# Side-chain preferences of a nanobody against a homeodomain-only protein-like target

The nanobody covered an extended loop near the N-terminus of a homeodomain-only protein-like target from Palaeoptera, together with the helical surface beside it. All complexes were modeled, so the structures and binding outcomes described here are predictions, not measurements.

Target: MSSSSGSIQSMSPPNMSPQRNVIQITAEQWDALEAQFAKVKNPHPTDLVLLAAEIGLDESDVQAWYTQRIAAWRRSQGLTPYSGRVD

Starting nanobody: QVQLVESGGGSVQAGGSLRLSCAASGYSVIPPGMGWFRQAPGKEREGVAALYWLADSTYYADSVKGRFTVSLDNAKNTVYLQMNSLKPEDTALYYCAAVWSITPNARRPEDFSYWGQGTQVTVSA

Modelled complex:
């Protein structure tokens, strides 16, 4: 297990503008997200809230990760948009 | 703990090509944010290219756009930098970097948490 607490970045500098900095998570947090994704591709929002609390991430970051991860999985399963043409 | 090992550096004449490799180990999946950086003597480390595989996006510094291509081989946990039409000003120590990020905007050295030791690229006039 790599150092999970050594990656502490006090979120992007506090400010009122839109988020512009990189949002990092730990390798352990990534593993937990991947484990949940392996079980359920479209989890109930309550399950994501619980997962976020369990692993120490903001709910919005977990949802953003999941949205991206589902899109990546769909690309790896098929290369044609809308299941229309043979790729 | 991600470990990154660069390879493929060397000497080449201007106009030539090289392909750098960055093998990632320590996890079964490569981190989603991967970048290539370079540092010439007396200069600050600068971003060359970045890849964010979760969103299938890439970025290139203006100085290398059209000449360099970053790519990923998930089966080998390896990121490549294909460098074509090399110029003497491309001479530098090239570093691979990685970050467990959920945003596709890592560009600066401070955005990355893991670094390789570097591989030297030397381009002769």
């Amino acid at each position: 297990m790599s150092s999970s607490s050594g990656s502490i970045q006090s979120m992007s500098p506090p400010n009122m503008s839109p988020q512009r900095n990189v949002i990092q998570i730990t390798a352990e947090q990534w593993d937990a997200l991947e484990a949940q994704f392996a079980k359920v591709k479209n989890p109930h929002p309550t399950d994501l809230v619980l997962l976020a609390a369990e692993i120490g991430l903001d709910e919005s970051d977990v949802q953003a990760w999941y949205t991206q991860r589902i899109a990546a999985w769909r690309r790896s399963q098929g290369l044609t948009p809308y299941s229309g043409r043979v790729d | 703990q991600v470990q990154l090992v660069e390879s493929g550096g060397g000497s080449v004449q201007a106009g030539g090509s090289l392909r750098l490799s960055c093998a990632a180990s320590g996890y079964s999946v490569i981190p989603p944010g991967m970048g290539w950086f370079r540092q010439a003597p007396g200069k600050e480390r600068e971003g060359v290219a970045a890849l964010y595989w979760l969103a299938d996006s890439t970025y290139y510094a203006d100085s290398v756009k059209g000449r360099f291509t970053v790519s990923l081989d998930n089966a080998k946990n390896t990121v490549y930098l294909q460098m074509n039409s090399l110029k003497p000003e491309d001479t530098a120590l090239y570093y691979c970097a990685a970050v467990w990020s959920i945003t596709p905007n890592a560009r600066r050295p401070e955005d990355f948490s893991y670094w390789g030791q570097g591989t030297q690229v030397t381009v002769s006039a």

Numbering is sequential along each chain, not by an antibody scheme. All substitutions were in the binder, and each variant was built on and compared with the template, the best design up to that point.

## 1. W100L, I102Y, T103Y and D111T

Four CDR3 residues changed together. Trp100 had contacted target Ile25, Ala27 and Trp30, Ile102 and Thr103 had both bonded to target Ile23, and Asp111 had met target Val22 and Gln24. A large predicted loss followed. The complex could not be modeled with confidence, and no single substitution could be blamed.

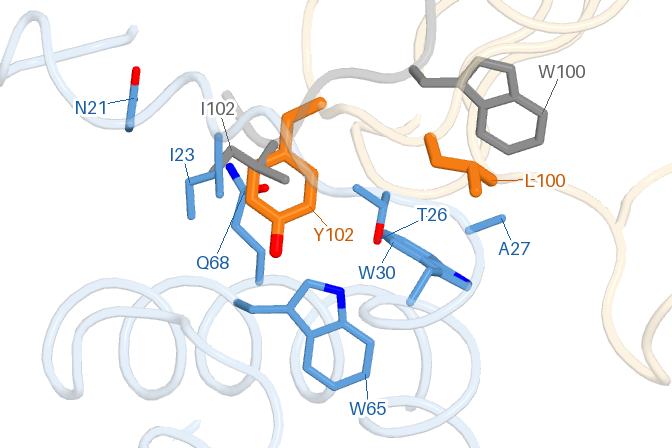
I102Y and W100L near target Ile23, Ala27, Trp30 and Trp65, with old side chains gray, new ones orange and target residues blue. In every panel, a dashed line is a polar contact in that particular model; the text counts only contacts that most of the models share.

## 2. W100F

Trp100 had paired its backbone with target Ile25 and rested against Ile25, Ala27 and Trp30. Phenylalanine gave a predicted gain and became part of the template. It preserved all these contacts, while binder Thr103 added a hydrogen bond to the backbone of target Asn21. The smaller ring may have let CDR3 settle more closely along the target loop.

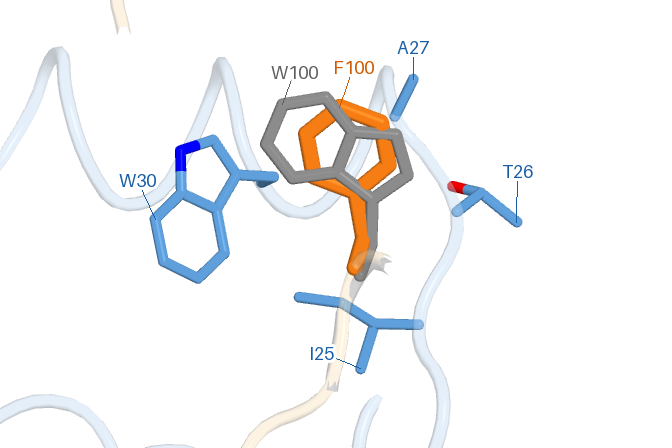
W100F beside target Ile25, Ala27 and Trp30.

## 3. Y52L, L54F, I102L and N105R

In CDR2, Tyr52 had bonded to target Gln68, and Leu54 had lain against target Trp30, Gln68 and Arg69. In CDR3, Ile102 had reached target Trp65, and Asn105 had bonded to target Arg20 and Asn21. The predicted loss was large. The binder shifted, losing the hydrogen bonds at 52 and 105 and the salt bridge from its Asp111 to target Arg20. Added bulk at 54 or positive charge near Arg20 may have contributed.

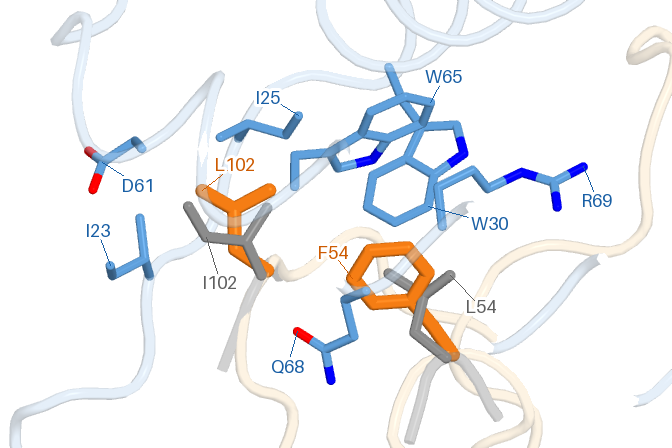
I102L and L54F among target Ile23, Trp30, Trp65 and Gln68.

## 4. I102L

Ile102 had paired its backbone with target Ile23 and nestled among Ile23, Ile25, Asp61 and Trp65. With leucine, predicted binding was essentially unchanged. The pairing and packing survived, although a backbone bond to target Gln68 did not. This largely hydrophobic pocket apparently accepted either isomer.

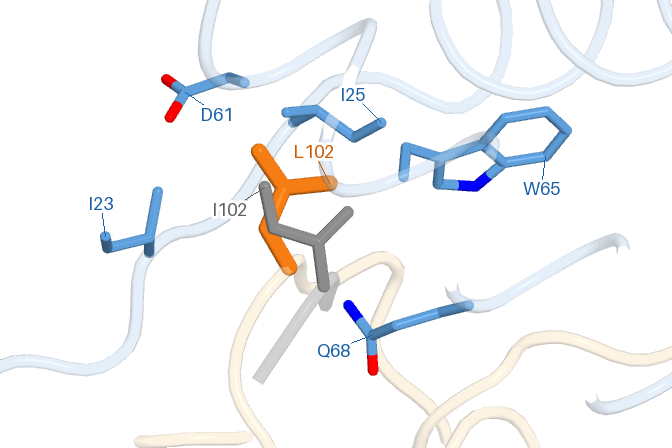
I102L among target Ile23, Ile25, Asp61 and Trp65.

## 5. S28T

Ser28, in CDR1, had made no lasting contact with the target. The prediction stayed level. Threonine made none either, so its extra methyl group probably had nothing to act on.

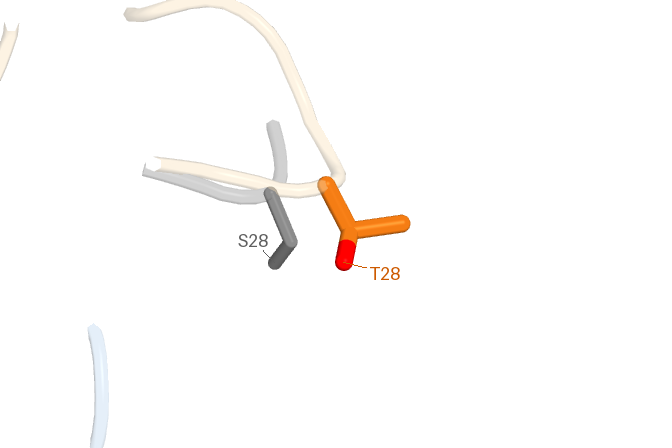
S28T, with no target residue close enough to be drawn.

## 6. W53F

Trp53, in CDR2, had leaned on target Trp30 and Arg69. The substitution brought neither a predicted gain nor a loss. Phe53 gave up both contacts and formed a backbone hydrogen bond to target Arg75, suggesting that the larger ring was dispensable.

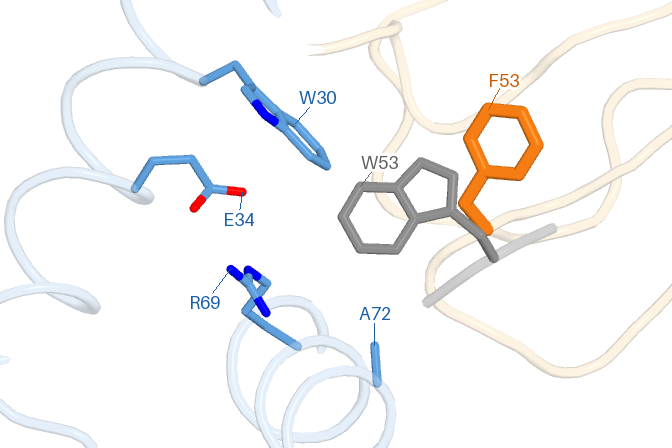
W53F near target Trp30, Arg69 and Ala72.

## 7. I102Y

Ile102 had occupied the pocket between target Ile23, Ile25 and Trp65. Tyrosine produced a predicted loss. It reached target Trp30 and Ala64 and hydrogen-bonded to Asp61, but lost the backbone pairing with Ile23 and the contact with Ile25. The ring was probably too large to fit without displacing the main chain.

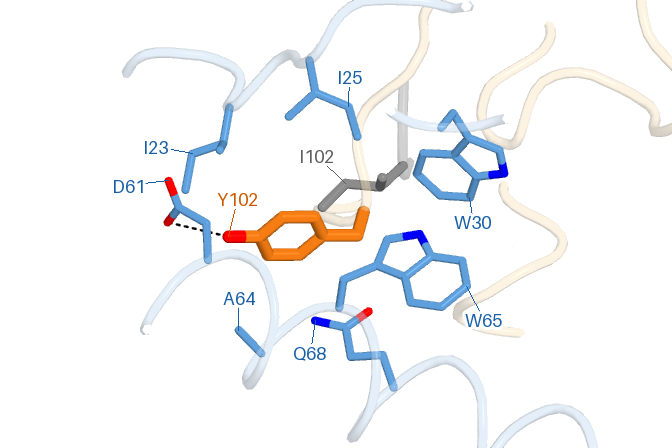
I102Y among target Ile23, Trp30, Asp61 and Trp65.

## 8. D111T

Asp111 had formed a salt bridge with target Arg20, touched Val22 and bonded through its backbone to Gln24. The result was a predicted loss. Only the Gln24 bond remained, and the binder shifted, suggesting that the negative charge had helped secure the target loop.

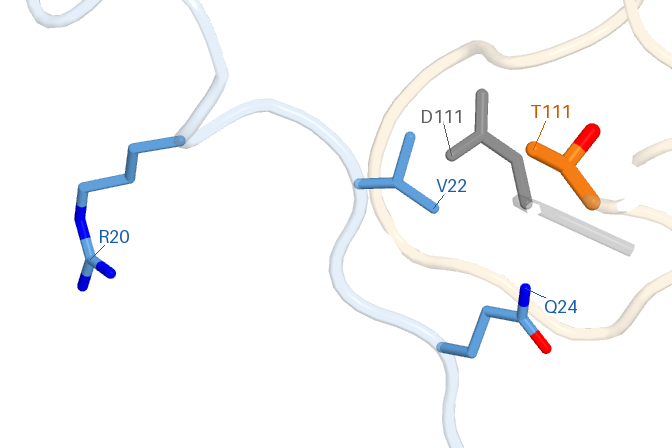
D111T near target Arg20, Val22 and Gln24.

## 9. F100Y and R107K

Phe100 had contacted target Ile25, Ala27 and Trp30, whereas Arg107 had only grazed target Arg20. The variant was predicted to match the template. Tyr100 retained the same contacts and Lys107 made no persistent ones, so the added hydroxyl seemed to be tolerated.

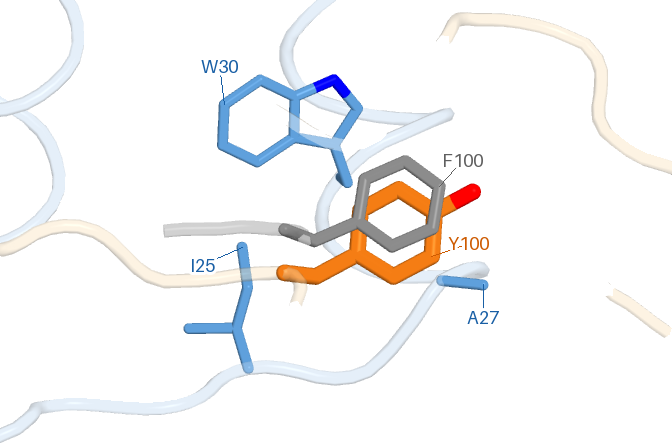
F100Y beside target Ile25, Ala27 and Trp30.

## 10. L54W, S101M, I102A and R107Y

Leu54 had rested on the target helices and Ile102 had filled the pocket, while Ser101 and Arg107 had only brushed the target. Together the substitutions caused a predicted loss. In a shifted pose, Trp54 reached target Trp65 and Tyr107 met target Pro13 and Met16, but Ala102 touched only Ile23. An underfilled pocket was one plausible cause.

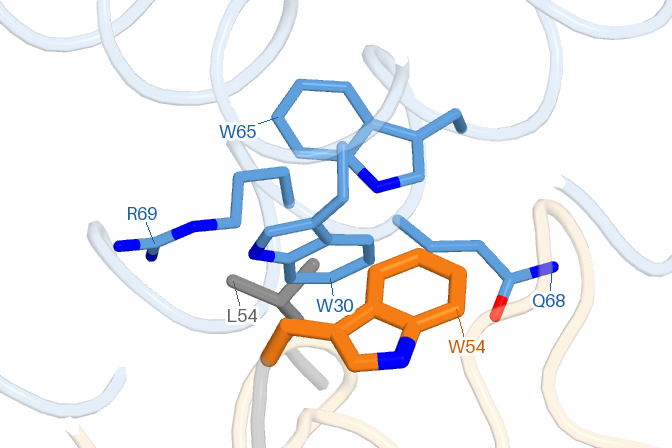
L54W near target Trp30, Trp65, Gln68 and Arg69, with the old binder laid onto the new pose.

## 11. V29S, S101A, I102L and T103N

Val29 had skimmed target Trp30 and Glu34, and Ser101 the target loop and Trp30. Ile102 had filled the pocket, and Thr103 had bonded to the backbone of target Asn21 and Ile23. A predicted gain made this variant the template. Leu102 and Asn103 kept their predecessors' bonds, and Asn103 added contact with target Val22, although binder Asp111 lost its salt bridge. I102L alone had been neutral, so the benefit probably involved the other substitutions.

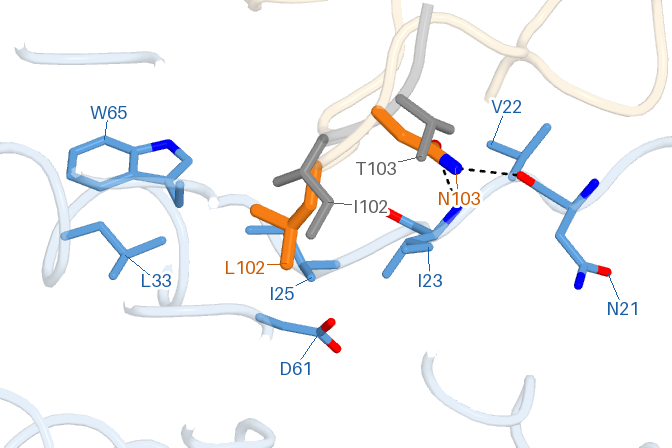
I102L and T103N near target Asn21, Val22, Ile23 and Trp65.

## 12. N105D and A106L

Both CDR3 residues had touched target Val22, and Asn105 had also bonded to the backbone of target Asn21. The pair yielded a predicted gain and was carried forward. Neither new residue held a stable target contact, but binder Ser29 now hydrogen-bonded to target Asp31, and binder Ala101 settled against target Gln24. The effect may therefore have been indirect, through the shape of CDR3.

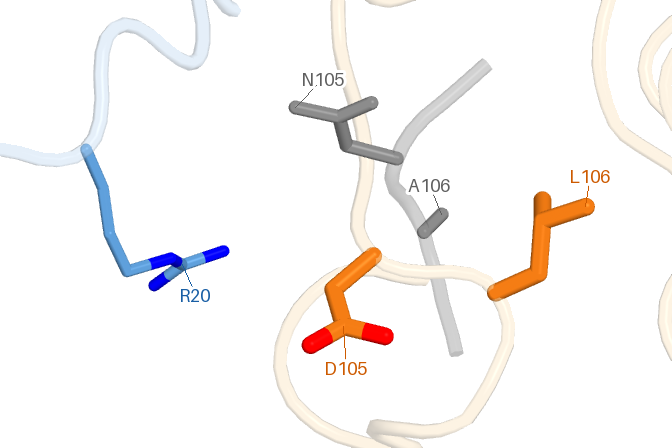
N105D and A106L near target Arg20, with the old binder laid onto the new pose.

## 13. S28T and G33A

Ser28 now bonded through its backbone to target Asp31, while Gly33, also in CDR1, had no regular target partner. No appreciable change was predicted. Thr28 only grazed Asp31 and Ala33 stayed clear of the target, while binder Tyr52 regained a bond to target Gln68. These small differences may have offset one another.

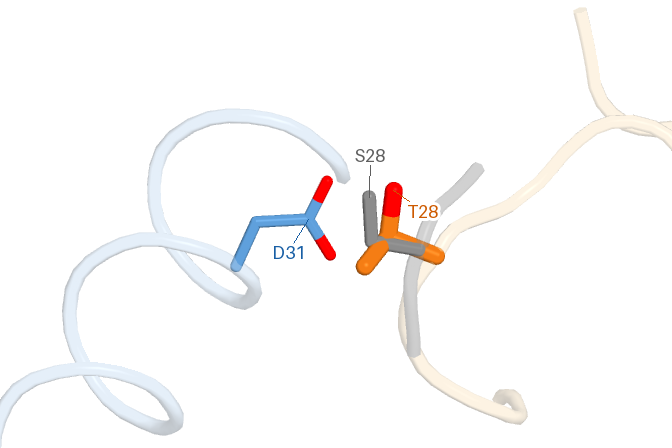
S28T beside target Asp31.

## 14. S28T

Here Ser28, with its backbone bond to target Asp31, was replaced alone. Predicted binding held steady. Threonine kept the bond, as might be expected of a main-chain interaction.

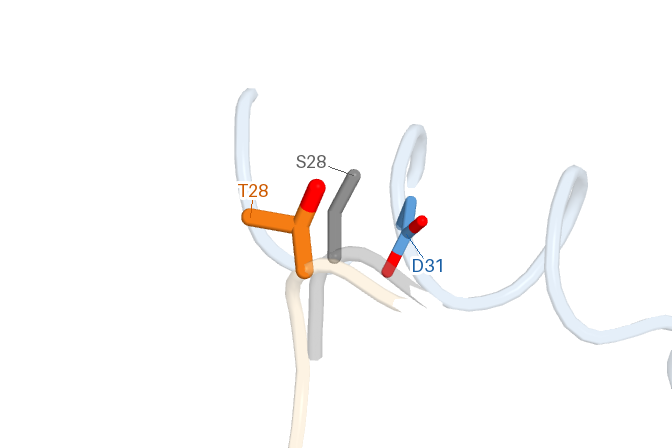
S28T next to target Asp31.

## 15. Y52S, A55D, V99S and F100L

Tyr52, Ala55 and Val99 had lightly touched target Gln68, Arg75 and Gln24, respectively, and Phe100 had paired with target Ile25. This combination led to a predicted loss. Leu100 still met target Ala27 and Trp30 but lost the backbone pairing, and binder Ser29 released target Asp31. An aromatic ring at 100 may help position the loop, though its removal was not tested alone.

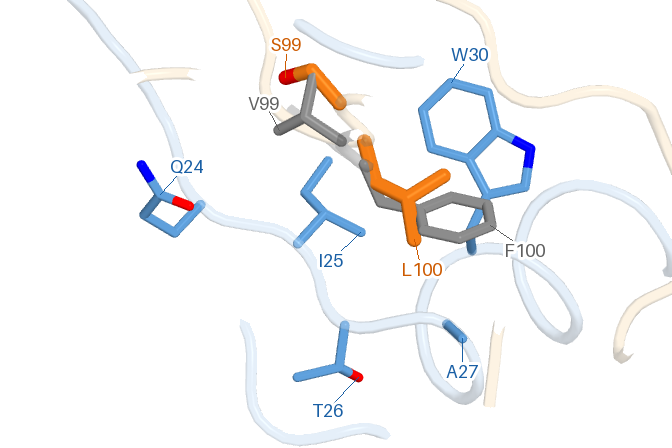
F100L and V99S near target Gln24, Ile25, Ala27 and Trp30.

## 16. A101S

Ala101 had sat against target Gln24. Restoring serine resulted in a predicted loss. It made only glancing contacts, and binder Phe100 lost its backbone bond to target Ile25. A nonpolar methyl apparently suited this spot better than a hydroxyl, which suggests that S101A contributed to the gain in variant 11.

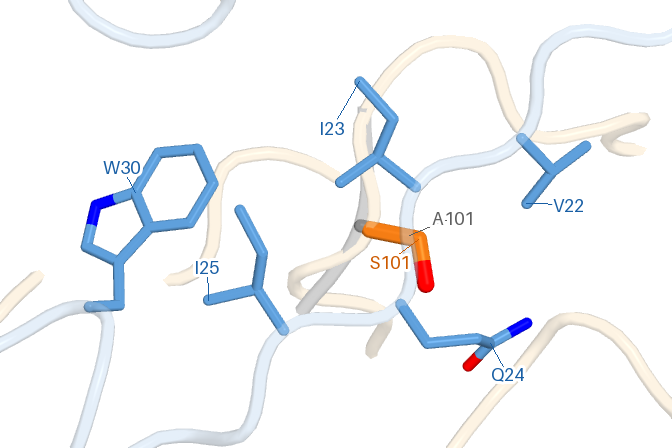
A101S alongside target Val22, Ile23, Gln24 and Ile25.

## 17. F100Y and N103S

Phe100 had contacted target Ile25, Ala27 and Trp30, and Asn103 had hydrogen-bonded to target Asn21 and Gln68. The outcome was a predicted loss. Tyr100 kept its contacts, whereas the shorter Ser103 lost both bonds. Since tyrosine had been tolerated in variant 9, N103S was the likelier cause.

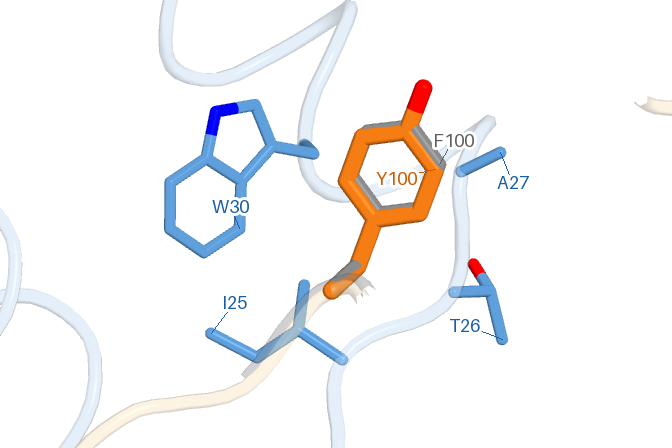
F100Y near target Ile25, Ala27 and Trp30.

## What the target favors

Variant 12 was the best design overall, carrying V29S, W100F, S101A, I102L, T103N, N105D and A106L. It showed a large predicted gain over the starting nanobody, and its interface was modeled with confidence.

Final nanobody: QVQLVESGGGSVQAGGSLRLSCAASGYSSIPPGMGWFRQAPGKEREGVAALYWLADSTYYADSVKGRFTVSLDNAKNTVYLQMNSLKPEDTALYYCAAVFALNPDLRRPEDFSYWGQGTQVTVSA

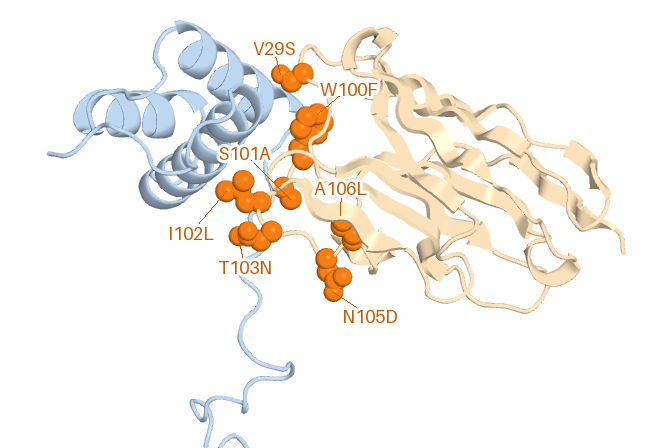
The final complex, with the target pale blue, the binder pale orange and side chains that differ from the start as orange spheres.

The predictions favored a CDR3 whose backbone paired with target Ile25 and Ile23 through binder positions 100 and 102. They preferred phenylalanine to tryptophan at 100, against target Ala27 and Trp30, and alanine to serine at 101. Position 102 suited leucine or isoleucine, filling the pocket by target Ile23 and Trp65, and asparagine at 103 bridged target Asn21 and Gln68. Around this core, binder Leu54 covered the helices, Ser29 bonded to target Asp31, and Asp56 and Asp111 paired with target Arg75 and Arg20. Asp105 and Leu106 were favored as a pair, without lasting contacts of their own.

The models argued against tyrosine at 102 and against removing the charge at 111. Leucine at 100, alanine at 102, serine at 103 and aromatic residues at 54 were also suspect, though each was tested only in combination. Above all, the predictions favored side chains that fitted without disturbing the backbone pairing.